User: The target is an IPT/TIG domain-containing protein from Mycobacterium, possibly just one domain of it: MANDAPDAPAPPPQPAPPAGPVITAVGGRVLITGAGFLPNHSVTVRITRAGDDIADYLTYTTDADGRLSATLPPTAVAETAQIAASDHRPDPHGDHGLLWSNTVTVADGA

The starting design is an 81-residue minibinder: RRVYRVERDPALGGAPFVQDEDGTLYGTADPEVARRLRERLPDREGRALRELFGEVIPADSPREAAREALRRIRAILAALD

Here is the predicted structure of the unmutated complex.
């Protein structure tokens, strides 16, 4: 893939390719932030852990800019956990037939 | 000891099936079980699954109830194979 174009005048806004929402785990704490969700909308955060066949499903609401800020229960991430989030937009290839964000891993440091 | 109702969440295709007092839902972590739940709950052969939703499970915690519900779900799904 070629690098970005050389220094040119500020490029006009271009439509981004369609992409799902993106989340990030902040600072090793149980805080998950995200963007690219529907604004003012319910989001389900799914937490899974290796060796545990039960997942936790939590509900949060995005802000007017489609951003998520979710503080997870510490007990749900006491072990290394995988986190993904959905605003329930349909995706026939996604888990549950829904569009999910990237998956982030939260590891509890000793 | 508490009792937990096995409840369907249609938005997530039945993958979460137990709710705690604080609103947290617990359900399968296995995408294959979630897929099979979504597929089999509405079909003709899914009656046993639908009957499971609405039952109560005595347990000491919602995770314990969810594990028992999942055990029953897996048994029903295996019988459909």
């Amino acid at each position: 893939m070629a690098n970005d174009a050389p220094d040119a005048p500020a490029p006009p806004p271009q439509p981004a390719p369609p992409a799902g929402p993106v989340i990030t785990a902040v600072g090793g704490r149980v805080l998950i932030t995200g963007a690219g969700f529907l604004p003012n909308h319910s989001v389900t955060v799914r937490i899974t852990r290796a060796g545990d066949d039960i997942a936790d499903y939590l509900t949060y609401t995005t802000d007017a800019d489609g951003r998520l800020s979710a503080t997870l229960p510490p007990t749900a991430v006491a072990e290394t956990a995988q986190i993904a989030a959905s605003d329930h937009r349909p995706d026939p290839h996604g888990d549950h037939g829904l569009l999910w964000s990237n998956t982030v891993t939260v590891a509890d440091g000793a | 000891r508490r009792v937990y109702r096995v409840e369907r969440d249609p938005a997530l295709g039945g993958a979460p099936f137990v709710q705690d007092e604080d609103g947290t839902l617990y359900g399968t972590a296995d995408p294959e079980v979630a897929r099979r739940l979504r597929e089999r709950l509405p079909d003709r052969e899914g009656r046993a699954l639908r009957e499971l939703f609405g039952e109560v499970i005595p347990a000491d915690s919602p995770r314990e109830a969810a594990r028992e519900a999942l055990r029953r779900i897996r048994a029903i799904l295996a019988a459909l194979d």

How does it sit?

Model: All structures and binding effects here are inferred by computation, not observed. The binder's fourth strand pairs with a target strand: binder L25, G27 and the following loop residue A29 make backbone hydrogen bonds to target Y57, A55 and D53. The binder's third helix covers target I54 and offers arginines to nearby aspartates, while its L12 loop reaches target T44 and H96. This design is the first baseline.

User: What do Y26L, G27N and T28I do in the binder's pairing strand?

Model: Y26 rests against target I54 and D56, G27 bonds to target A55, and T28 to target Y57. The mutant is a far poorer predicted binder. N27 keeps its bond, but L26 loses target D56 and I28 only grazes the surface. Those losses may matter, though the changes cannot be separated.

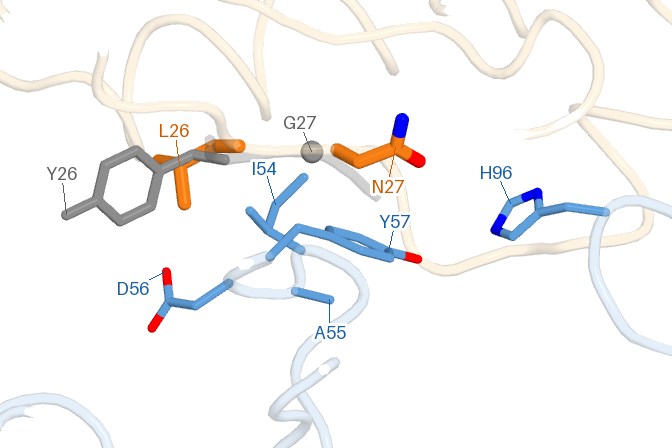
G27N and Y26L near target I54, A55, D56 and Y57, with old side chains gray, new ones orange and target residues blue. In every panel, a dashed line is a polar contact in that particular model; the description keeps to bonds found in a majority of the models.

User: What about L12R, A66E and R67L?

Model: L12 touches target T44 and H96; in the third helix, A66 and R67 touch target I54, and R67 pairs with target D52. The changes are predicted to impair binding. The binder sits differently, with R12 on target T48 and neither new helix residue engaged. Losing positive charge beside aspartates plausibly contributes.

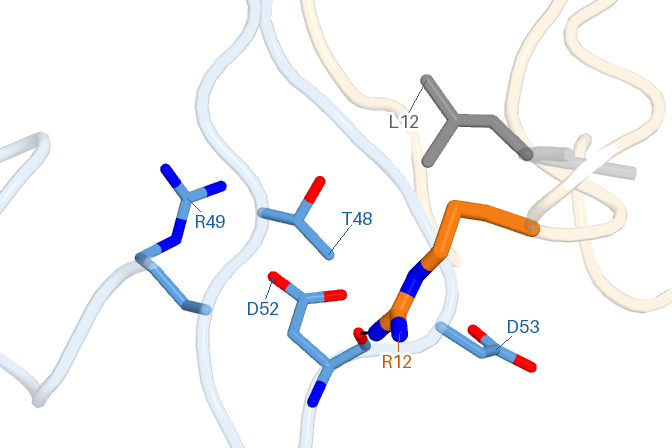
L12R near target T48, R49, D52 and D53, with the old binder laid onto the new pose.

User: And R63E, R67Q and L70Y, all in that helix?

Model: R63 and R67 form salt bridges with target D56 and D52, and L70 lies against target D53 and I54. The calculation strongly disfavors this mutant and finds no reliable placement. A more negative helix probably suits this acidic patch badly.

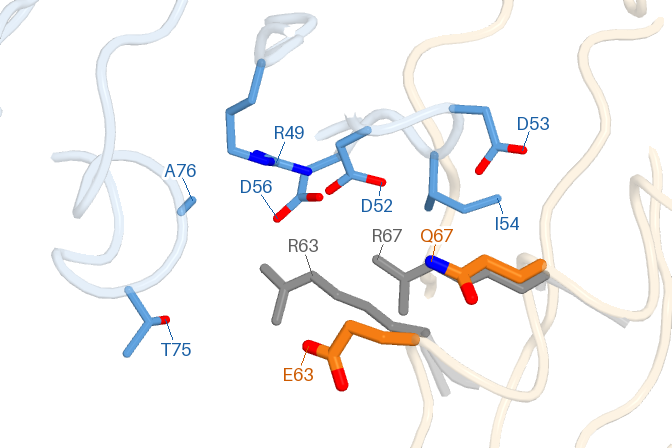
R63E and R67Q, laid onto the earlier pose, near target R49, D52, I54 and D56.

User: How do L12S and A66Q fare?

Model: L12 contacts target T44 and H96, and A66 target I54. The pair is predicted to impair binding greatly. S12 retains only packing against target H96; Q66 reaches target I54, but binder L70 loses it. Reduced hydrophobic contact may be responsible.

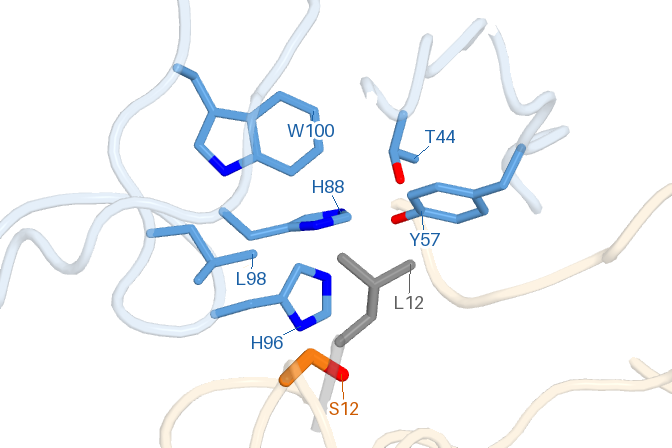
L12S near target T44, Y57, H96 and W100.

User: What happens with L25M, Y26F and A66R?

Model: L25 bonds to target Y57, Y26 touches target I54 and D56, and A66 also meets I54. This is a much poorer predicted binder. With no trustworthy pose, contacts cannot explain why.

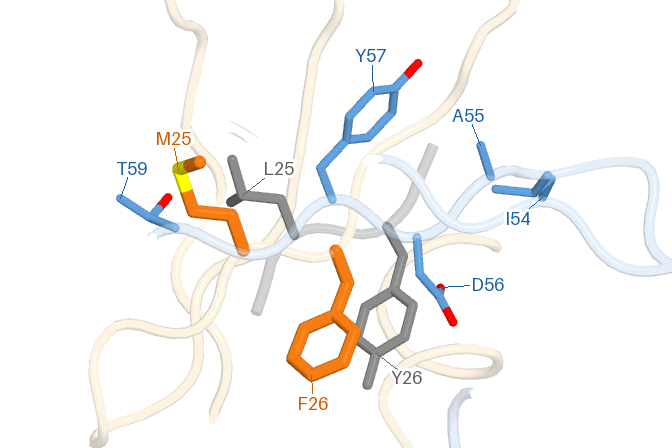
L25M and Y26F near target I54, D56 and Y57.

User: And A66L with R67H?

Model: Both old residues touch target I54, and R67 bridges to target D52. Predicted binding is about the same, so the baseline stays. Both replacements still meet I54. The salt bridge is gone, so it may be dispensable, or the larger leucine may compensate.

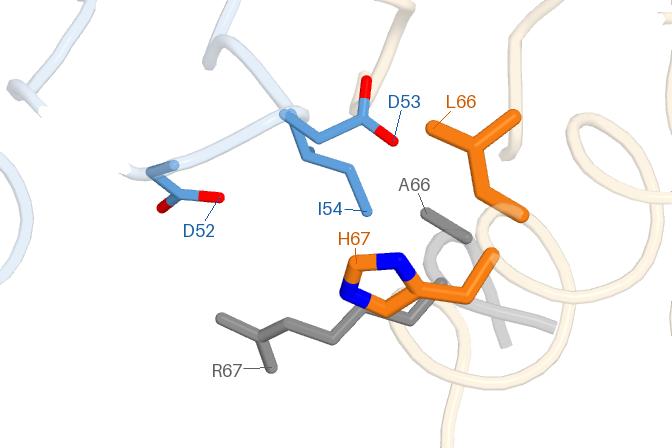
R67H and A66L near target D52, D53 and I54.

User: What about G27R and L70K?

Model: G27 pairs with target A55, and L70 covers target D53 and I54. The mutant is heavily disfavored by the calculation, with no dependable pose. Arginine may crowd the paired strands, and lysine may cover isoleucine poorly.

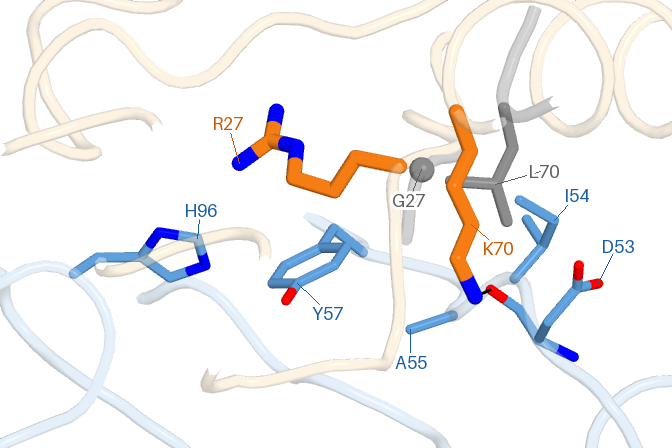
G27R and L70K near target D53, I54, A55 and Y57.

User: What do the loop changes L12V and D43T do?

Model: L12 touches target T44 and hydrogen-bonds to target H96; D43 has no lasting target contact. The mutant is a better predicted binder and becomes the baseline. V12 keeps T44 without the H96 bond, T43 stays out of contact, and binder T24 gains target D56. These contacts do not clearly explain the gain.

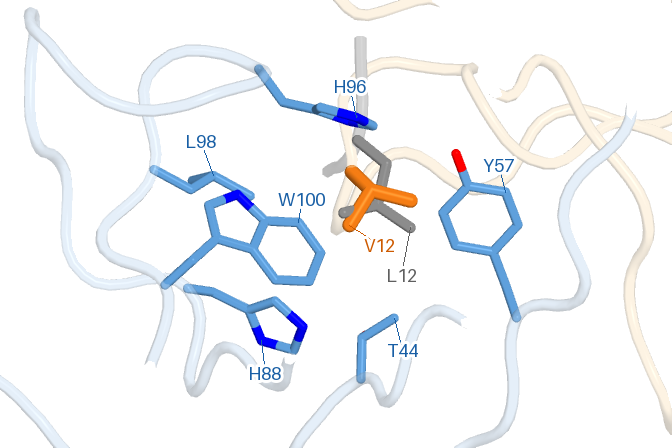
L12V near target T44, Y57, H96 and W100.

User: And V3P with V12L?

Model: V3, in the first strand, is off the interface, while V12 touches target T44. Predicted binding is essentially unchanged, and neither change is kept. L12 reaches target T44, Y57 and W100, perhaps offset by packing lost at binder T24 and L25.

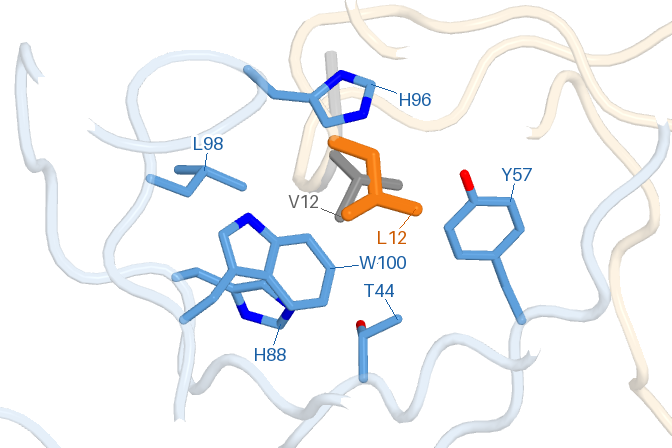
V12L near target T44, Y57 and W100.

User: How about A29G and R38P?

Model: A29 nestles against target D53, I54 and A55, and R38, in the first helix, touches target H96. The calculation disfavors the pair. G29 keeps only its backbone bond to D53, while P38 meets target H96 and G97. The missing methyl group or a proline-strained helix could each be costly.

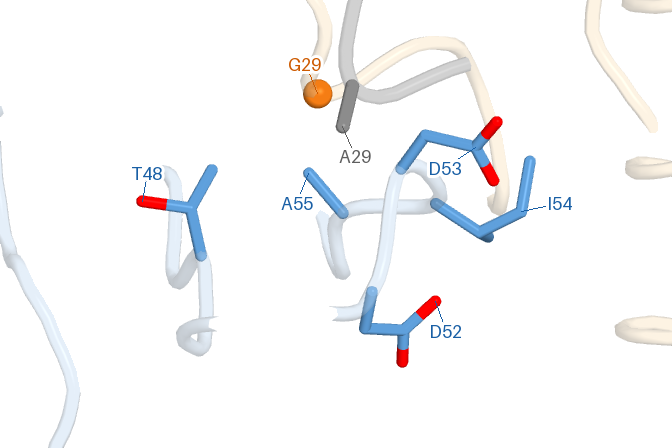
A29G near target D53, I54 and A55.

User: What comes of L25K, R38A and E55N?

Model: L25 bonds to and leans on target Y57, R38 touches target H96, and binder loop residue E55 has no stable target contact. The changes are predicted to improve binding, and all join the baseline. K25 keeps the backbone bond, while A38 and N55 are off the interface. Binder V12, A15 and P31 gain target W100, Y57 and H96, respectively, so the benefit may be indirect.

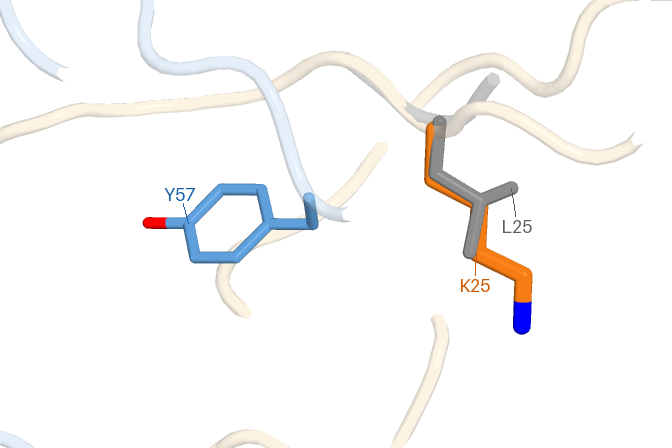
L25K beside target Y57.

User: And A15G with K25H?

Model: A15, in the third strand, touches target Y57, and K25 bonds to that residue's backbone. This mutant is a poorer predicted binder. H25 preserves the bond, but G15 merely brushes target H96. Binder V12 loses target W100 and binder P31 loses target D95 and H96, which may outweigh contacts gained elsewhere.

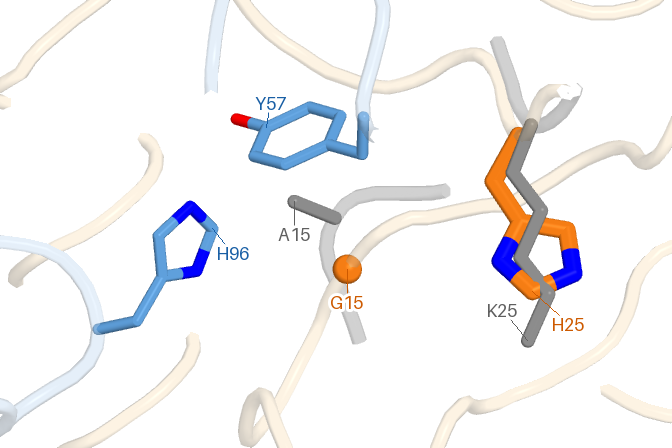
K25H and A15G near target Y57 and H96.

User: What about P16L and A34L?

Model: P16, in the third strand, rests on target Y57; A34, in the first helix, skims target H96. The pair is predicted to impair binding. L34 now presses against H96, but L16 disengages and binder A15 also loses Y57. Uncovering that tyrosine may contribute, as may losing proline's rigidity.

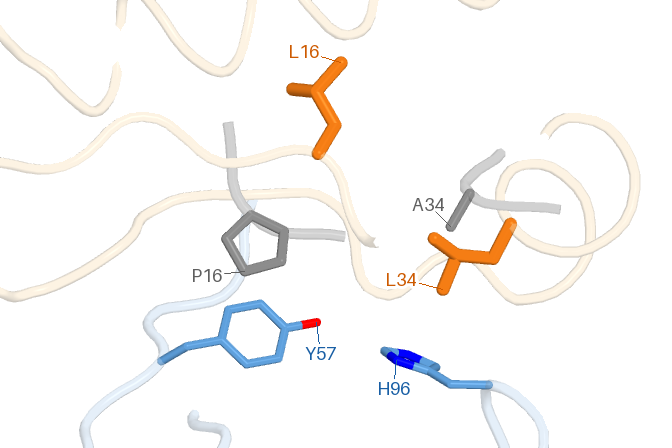
A34L and P16L near target Y57 and H96.

User: How do V12L and T24I fare?

Model: V12 now touches target T44, Y57, H96 and W100; T24, in the pairing strand, touches target L58. The mutant is favored by the calculation and becomes the baseline. L12 gives up T44 but regains the H96 hydrogen bond, and I24 adds target P73. Isoleucine plausibly suits that nonpolar spot, though neither change is isolated.

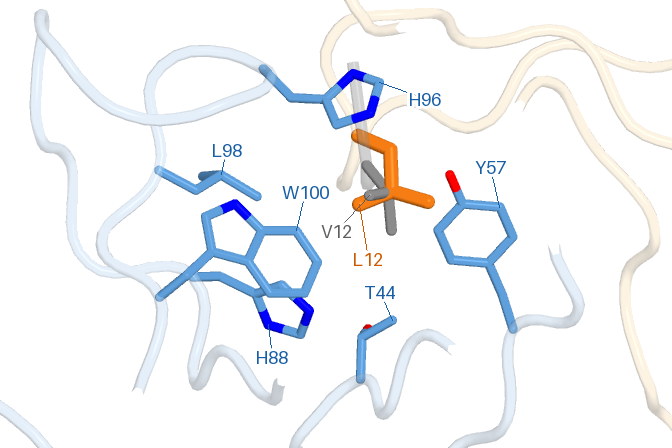
V12L near target Y57, H96 and W100.

User: And G13L with A34E?

Model: Loop residue G13 and helix residue A34 both lie just within reach of target H96. The mutant is a far poorer predicted binder. Both new side chains contact H96, but binder L12 loses its bond there and binder P31 loses target D95. The added bulk may crowd this target loop.

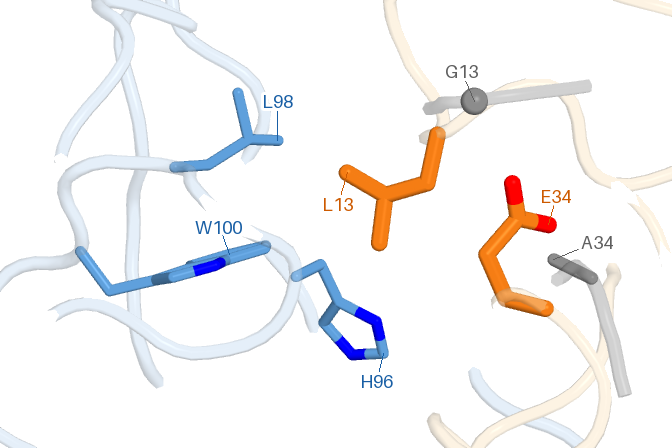
A34E and G13L near target H96, L98 and W100.

User: What do K25F and L70E do?

Model: K25 pairs with target Y57, and L70 sits on target D53 and I54. The changes are predicted to impair binding severely. The binder shifts, neither new residue holds a contact, and binder L12 and I24 lose target H96 and P73. Repulsion between glutamate and D53 is one likely factor.

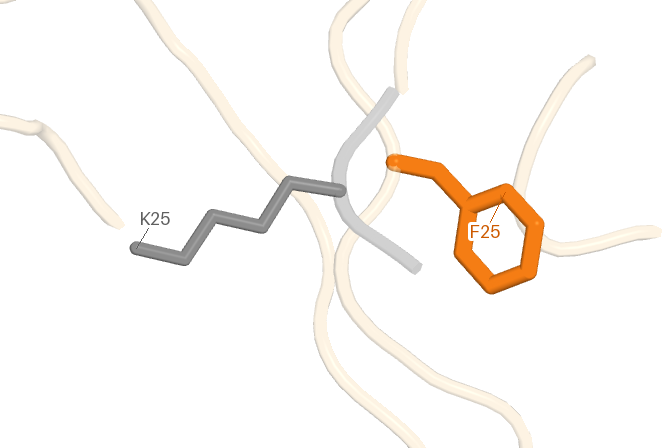
K25F, with the old binder laid onto the new pose and no target residue close enough to draw.

User: Which design comes out best overall?

Model: The baseline carrying T24I, L25K, R38A, D43T and E55N, with leucine restored at position 12, is a far better predicted binder than the start, and its interface is confidently modelled: RRVYRVERDPALGGAPFVQDEDGIKYGTADPEVARRLAERLPTREGRALRELFGNVIPADSPREAAREALRRIRAILAALD

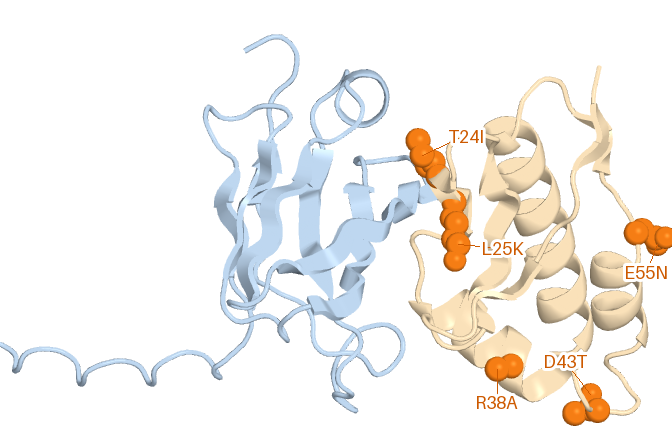
The final complex, with the target pale blue, the binder pale orange and side chains that differ from the start as orange spheres.

User: What does this target want from a binder?

Model: The predictions favor backbone pairing from binder positions 25, 27 and 29 to target Y57, A55 and D53. Position 25 accepts leucine or lysine, and the favored designs all keep binder Y26, T28 and the small G27 and A29. Hydrophobic side chains flank this strand: binder I24 against target L58 and P73, leucine or valine at binder 12 near target H96 and W100, and binder L70 over target I54. Binder P31 adds packing against target D95 and H96. Binder R63 and R67 complement target D56 and D52, though the latter bridge appears replaceable.

The calculation tends to disfavor acidic residues on the third helix's contact face, polar residues at binder 12, charge at 70, and bulk at 13, 27 or 34. Every mutant combines changes, so these position-by-position preferences remain inferences.